# Shaping a nanobody against a mycobacterial ANTAR protein

The target is a response regulator receiver and ANTAR domain protein from Mycobacteriaceae, possibly just one domain of it: MIKIDDIQDEVRWPDYCREVATTTPIRSVLSFQLFADHRAMGALNFYAQTADVFDSAAVEAGMVVATHVALAWNLARRDQQFRSALATRDIIGQAKGMFMERFKIDAVQAFEVLKRLSQNSNTPLVDIAQEIVRSEHRGCAGDN

The starting binder is a 112-residue nanobody: EVQLVESGGGLVQAGGSLRLSCVASGITGPLLLSAWYRQPPGNERDWVATIYDDSTNYADSVKGRFTVSRDNAKNTLYLQMNSLEPEDTATYYCWDVSVMIWGQGTLVTVSS

This is the structural model for those sequences.
Amino acid sequence: MIKIDDIQDEVRWPDYCREVATTTPIRSVLSFQLFADHRAMGALNFYAQTADVFDSAAVEAGMVVATHVALAWNLARRDQQFRSALATRDIIGQAKGMFMERFKIDAVQAFEVLKRLSQNSNTPLVDIAQEIVRSEHRGCAGDN
Amino acid sequence: EVQLVESGGGLVQAGGSLRLSCVASGITGPLLLSAWYRQPPGNERDWVATIYDDSTNYADSVKGRFTVSRDNAKNTLYLQMNSLEPEDTATYYCWDVSVMIWGQGTLVTVSS
């Protein structure tokens, strides 16, 4: 948390305060860092045109708001990560299915082939799977 | 340029034998998962055999008569066909996961 009671008296950040004082009517600032996975991911800022408006009650209220924003942010990030993992699983499943059908091998063998292709080319497994699926759509011999 | 070239086909009497070869060229690495297919005249392409490392698998119609093998030093896939029957008449194709292009095939005709 950072609190600036008066932009005109603040000495910790002289370049920031000079720019704010010359370009805006802002006189006091209350800022909370938002964290996700122990990293600073953003800030929640409160501004006022009068100095000294952020008392102890305002700090407590701002902290509650910042906590709720951080929680919502973390939930949204988890949802995005989950959707990305599902898409990765789907393309790998498509490539496995193609190997099982074309070569009459089981799912364990199909996955092992994908891993060896990935290792042999030093290419991520999902990228191998995407190329396999694309190659089927490009396979002119298969259409003939 | 990546290519698969099948060879060794021809006319053979029923009960005879043939050895097919499939040479891969222009590939960046060894053959990994390989298979033989055949297309009888006027019919769809059917799976015949698969080889992956030491594991082999065969269509029921050819088990005990056909043997698939591979020489990775030469990037060559083989199909040894014994006890041939007229129903084995087809154009034979090879395929590998590292190539993913069909060749021209090699015609096998088995006469009675």

The site is mostly helical, with hydrophobic target residues F99, F103, I105, V113 and L117 alongside charged R102, K104, E112 and R116. Numbering runs sequentially along each chain and follows no antibody scheme. All structures and binding outcomes here are predictions, with no measurements behind them.

Each mutant is built from and compared with the parent, the best design so far. Mutations are always in the binder.

## The CDRs and the hydrophobic patch

Does L33I+V97L strengthen binding? In CDR1, L33 rests on target F103, I105 and V113, while V97 in CDR3 meets target F99, V113 and L117.

No, predicted binding weakens. The mutant has no reliable pose. Both mutations keep hydrophobic character, so shape may be the problem, though neither can be blamed alone.

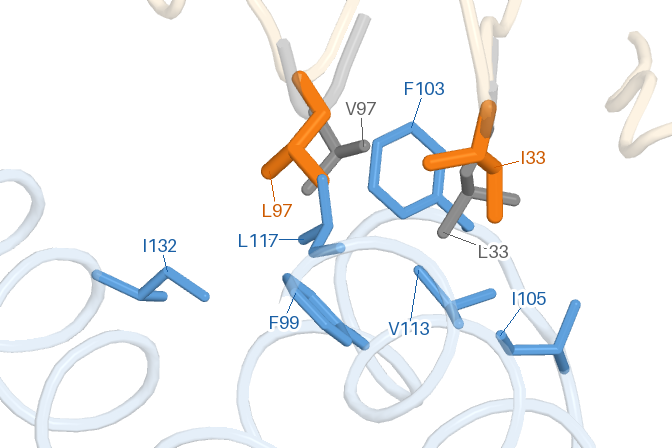
L33I+V97L, with old side chains in gray, new ones in orange and target residues, including F99, F103, V113 and L117, in blue. These views use one predicted model apiece and draw its polar contacts as dashes; the text goes by what most predictions agree on, which may be fewer bonds.

Would M100L, at a CDR3 position touching target I132, make the binder better?

Probably not; it looks unchanged. Leucine lies against target S135 instead, apparently an even trade, and the parent keeps methionine.

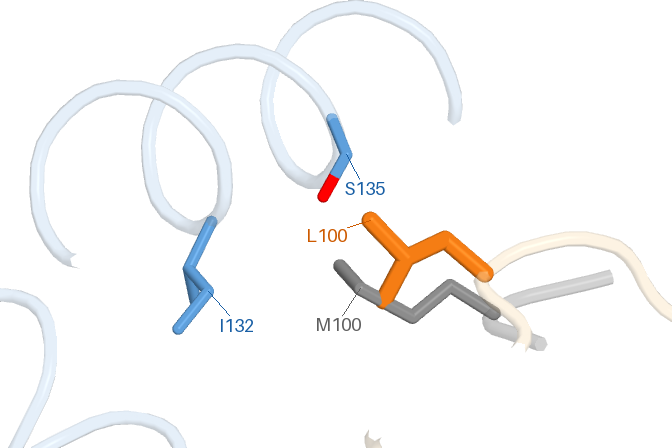
M100L beside target I132 and S135.

What does L33E do to binding, given that leucine sits on target F103, I105 and V113?

It severely impairs predicted binding, and no convincing complex emerges. Burying a carboxylate among nonpolar side chains is probably costly, since nothing there replaces the water it gives up.

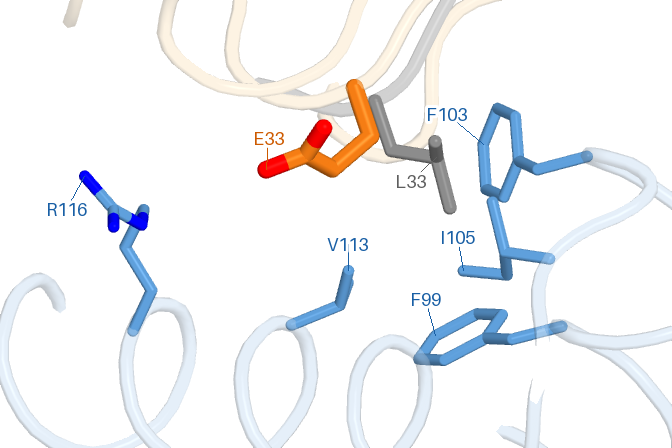
L33E with target F103, I105 and V113.

In CDR2, Y52 contacts target E112 and V113 and hydrogen-bonds to target R116. With Y52S, would the complex be more or less stable?

Less stable, by prediction. Serine makes no lasting contact, and binder M100 also leaves target I132. Serine is probably too short to cover this surface.

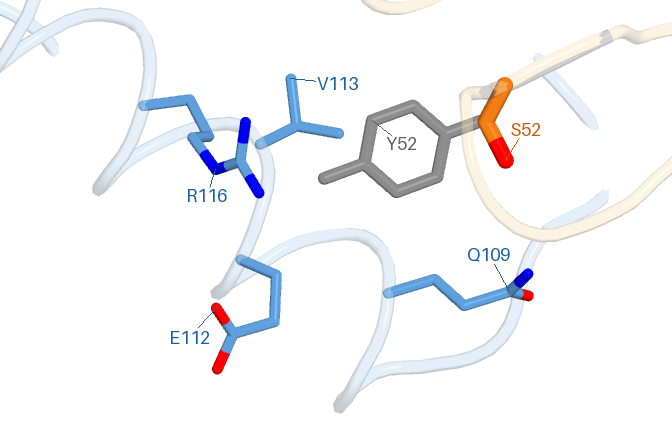
Y52S facing target Q109, E112, V113 and R116.

Say we introduce G29Y+W95V, where G29 in CDR1 has no consistent partner and W95 in CDR3 leans on target R102. Gain, loss or no real change?

A predicted gain, and this mutant becomes the parent. Y29 lies against target N120 and S121 and hydrogen-bonds to the N120 backbone, while V95 meets target F103. Binder N57 loses its bond to the target K104 backbone, and binder M100 its contact with target I132. A wider CDR1 footprint, better hydrophobic packing or both could be responsible.

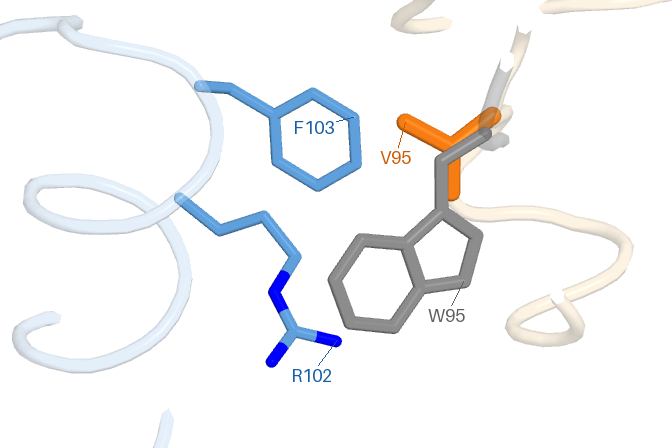
W95V next to target R102 and F103.

## CDR1 and CDR2 around target F103 and R116

How does L32A compare with the new parent, whose L32 in CDR1 touches target R116 and L117?

It probably matches the parent, so leucine stays. Alanine keeps only the R116 contact, and binder Y52 loses its hydrogen bond to that arginine. Leucine's extra carbons seem to contribute little.

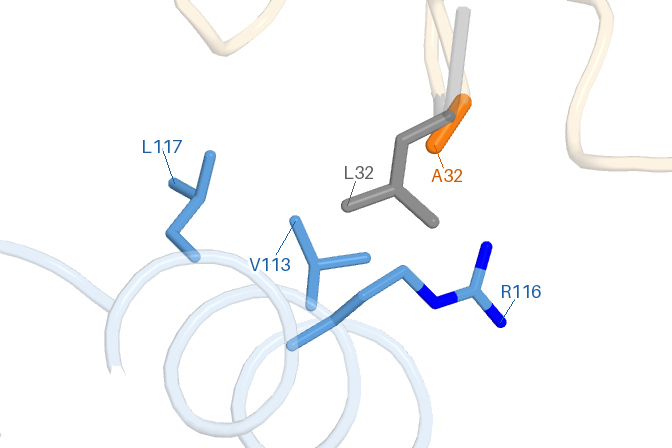
L32A with target V113, R116 and L117.

Does S34W, replacing a CDR1 serine that only grazes target F103, bring stronger binding?

No, predicted binding weakens greatly. The mutant cannot be placed with confidence. Light contact need not mean spare room, and the indole may crowd the interface or disturb the nanobody itself.

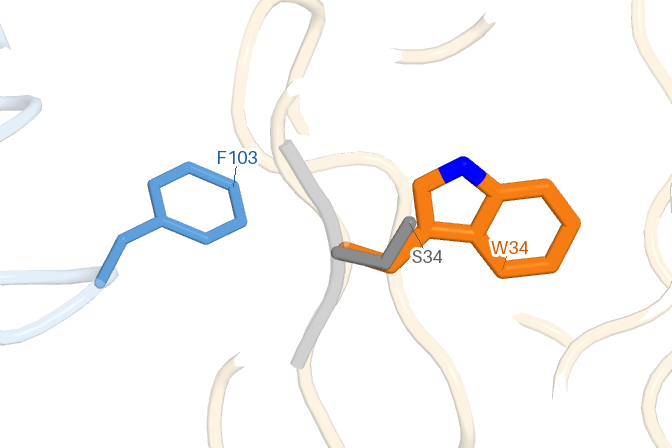
S34W laid onto the parent's pose, near target F103.

Would T50N make the binder better? T50 in CDR2 both presses against target F103 and hydrogen-bonds to its backbone.

Probably not; it looks worse. Asparagine keeps the bond but loses the packing, although binder Y52 gains contact with target R116. Threonine's compact, methyl-bearing shape seems to matter in addition to its hydroxyl.

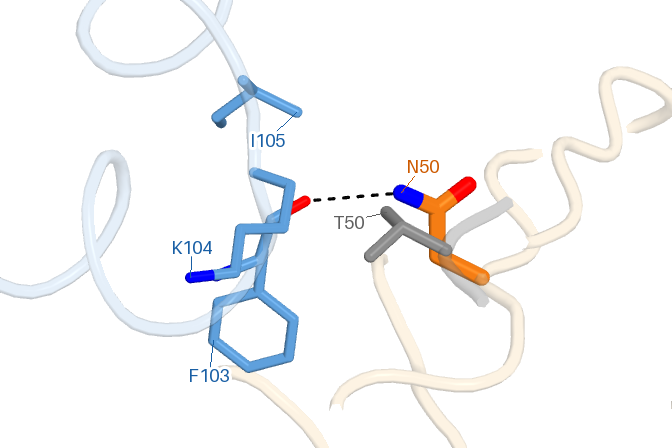
T50N beside target F103, K104 and I105.

What about S55Q and binding, where the CDR2 serine just brushes target Q109?

No predicted effect, and the parent stands. Glutamine forms a hydrogen bond to Q109, but that bond may do little more than replace bonds to water.

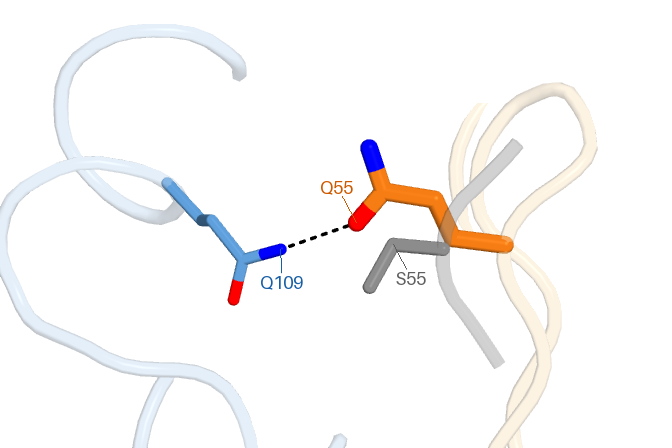
S55Q and target Q109.

If L33Y replaced the leucine nestled against target F103, I105 and V113, would the complex be more or less stable?

Far less stable, by prediction. No dependable pose results. The patch may have neither room for the ring nor a partner for its hydroxyl.

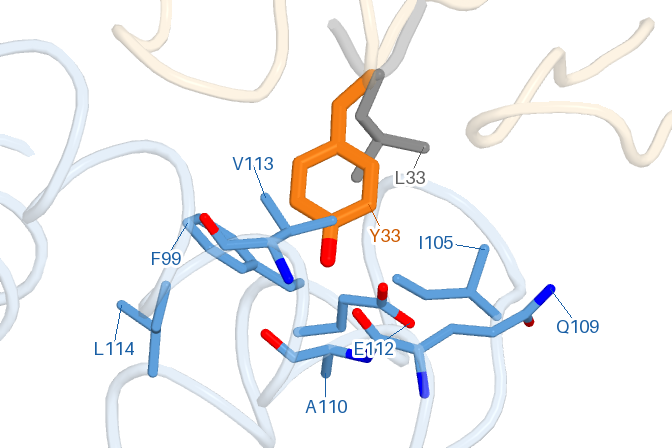
L33Y laid onto the parent's pose, among target F99, I105, Q109 and V113.

Say we make L33A+S34K, changing that same leucine and the serine at the edge of target F103. Gain, loss or no real change?

A large predicted loss, with no trustworthy pose. Alanine may leave a cavity, and lysine may force charge and bulk into a tight spot. Their effects cannot be separated.

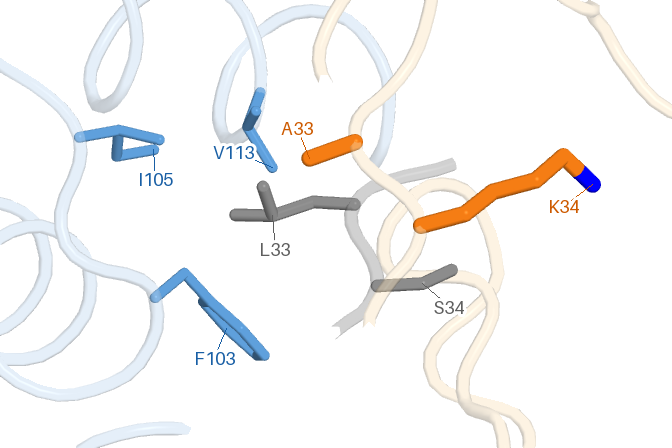
L33A+S34K with target F103, I105 and V113.

How does T50S+D53W fare against the parent, where T50 grips target F103 and D53 in CDR2 forms a salt bridge with target R116?

It probably falls far short. Serine retains the backbone hydrogen bond without the packing, and tryptophan hardly reaches R116. Binder Y52 also loses its bond to R116, while binder N57 regains one to the target K104 backbone. The lost charge pair and lost packing are both plausible causes.

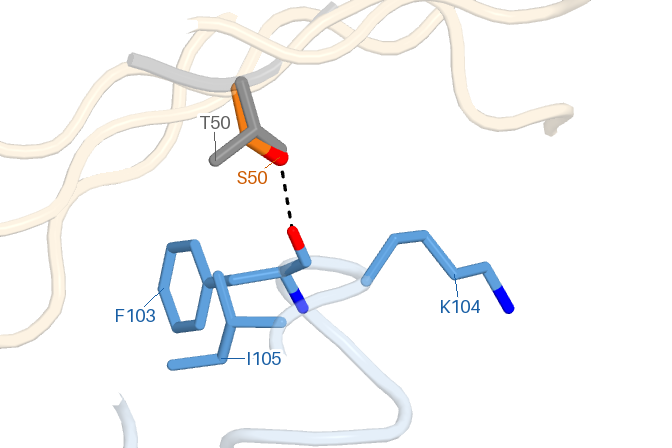
T50S beside target F103, K104 and I105.

Does L32W, at the leucine touching target R116 and L117, bring stronger binding than the parent's?

Yes, stronger binding is predicted, and this mutant becomes the parent. Tryptophan spans target V113, R116 and L117. Elsewhere, binder L33 leaves target I105, binder V97 leaves target V113, and binder Y52 loses its bond to target R116. Since alanine and leucine perform alike here, the gain probably comes from a broad ring covering surface that neither covers well.

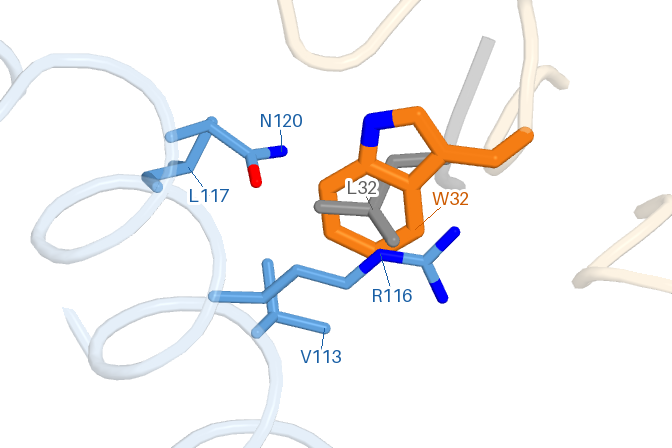
L32W with target V113, R116, L117 and N120.

## The rim at target N120 and the CDR2 face

Would Y29H+N57M make the binder better? Y29 now rests on target N120, and N57 in CDR2 skims target K104.

Probably not; it looks much worse. No credible pose remains, so contacts cannot explain the drop or assign it to either mutation.

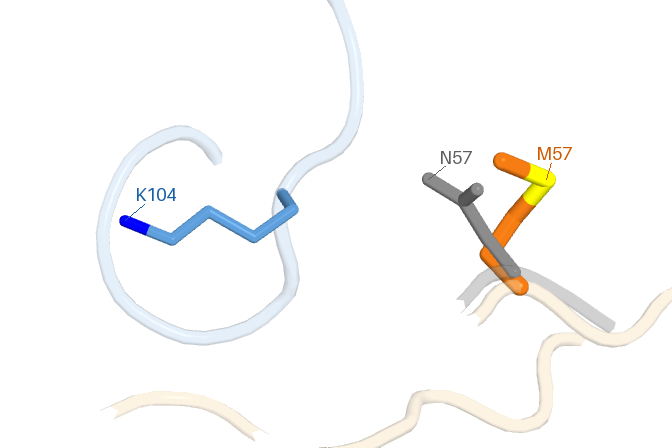
N57M laid onto the parent's pose, near target K104.

What does Y29Q, removing the ring that lies on target N120, do to binding?

It has no predicted effect, and tyrosine stays. Glutamine also lies against N120, suggesting that this contact does not require an aromatic side chain.

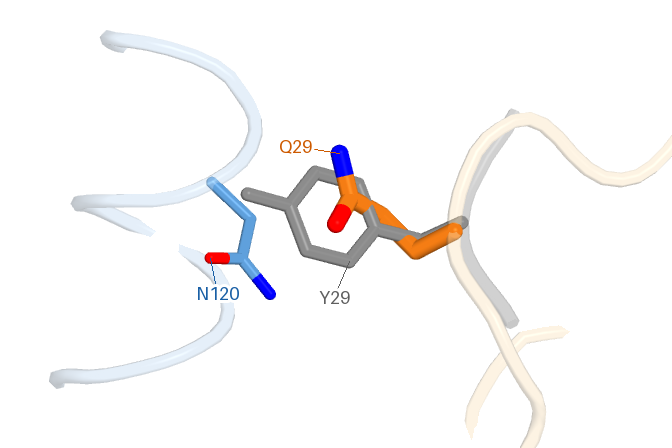
Y29Q beside target N120.

With N57D at the asparagine that lightly touches target K104, would the complex be more or less stable?

Much less stable, by prediction. Aspartate holds no steady contact, and binder I101 picks up one with target G139. A nearby lysine might be expected to welcome an acid, but no salt bridge forms. The contacts do not explain so large a loss.

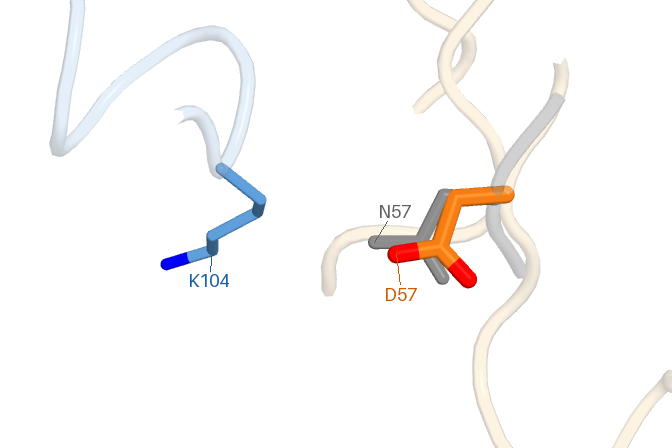
N57D and target K104.

Say we introduce Y52L, where tyrosine now lies against target Q109 and V113. Gain, loss or no real change?

No real change is predicted, and tyrosine stays. Leucine only grazes target I105 and Q109. It may supply bulk that serine lacks, or the position may matter less in this parent, which has already lost the Y52 hydrogen bond.

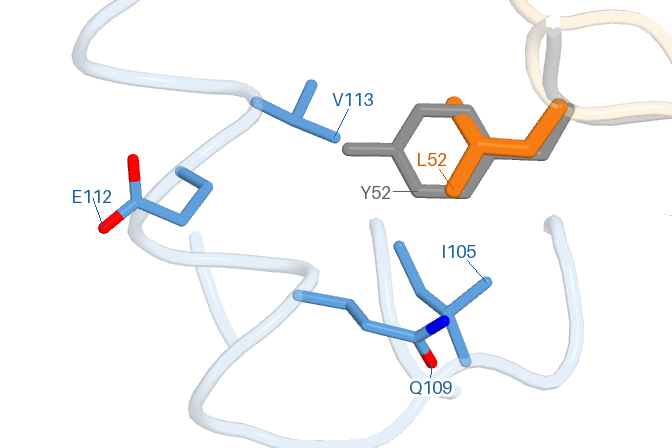
Y52L with target I105, Q109, E112 and V113.

How does Y29F+T50V compare with the parent, whose Y29 touches target N120 and whose T50 packs and hydrogen-bonds at target F103?

It probably underperforms by a wide margin, and its placement is uncertain. Each mutation removes a hydroxyl. Valine cannot make threonine's side-chain hydrogen bond, and position 29 tolerates glutamine, so T50V is the likelier cause, though it is not tested alone.

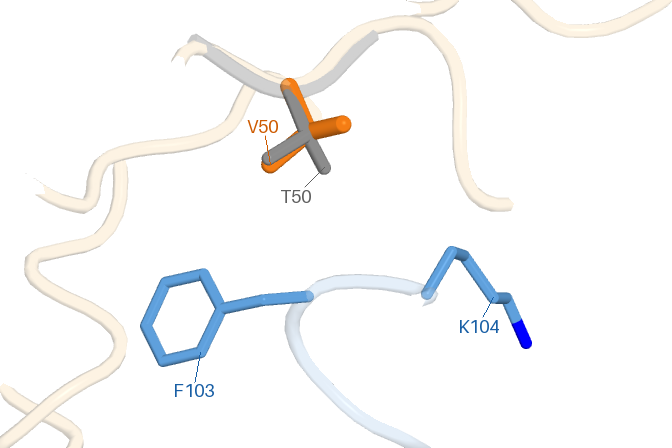
T50V laid onto the parent's pose, near target F103 and K104.

## The whole interface

The best design carries G29Y+L32W+W95V: EVQLVESGGGLVQAGGSLRLSCVASGITYPLWLSAWYRQPPGNERDWVATIYDDSTNYADSVKGRFTVSRDNAKNTLYLQMNSLEPEDTATYYCVDVSVMIWGQGTLVTVSS

It is predicted to bind far better than the starting nanobody, with moderate confidence in the modelled interface.

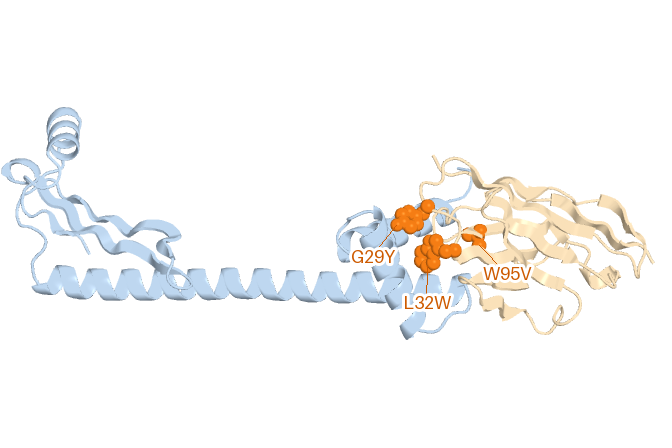
The final complex, with the target pale blue, the binder pale orange and the G29Y+L32W+W95V side chains as orange spheres.

The predictions favor a closely fitted hydrophobic center. Binder L33, A35, T50, V95, V97 and M100 surround target F103, while binder W32 covers target V113, R116 and L117. Leucine is preferred at 33 and a broad aromatic at 32. At 50, threonine offers both packing and a hydrogen bond to the target backbone.

Around that center, binder D53 pairs with target R116. The binder's framework contributes too, though untested, with Y37 and W102 on target R102 and W47 on target K104. Tyrosine or glutamine at binder position 29 reaches target N120, and tyrosine or leucine serves at 52.

The predictions disfavor an acid or a large ring at binder position 33, bulk at 34, serine at 52 and aspartate at 57. Every mutant that replaces L33, S34, T50 or N57 fares worse, although several carry a second mutation, so the predictions favor keeping these residues as they are.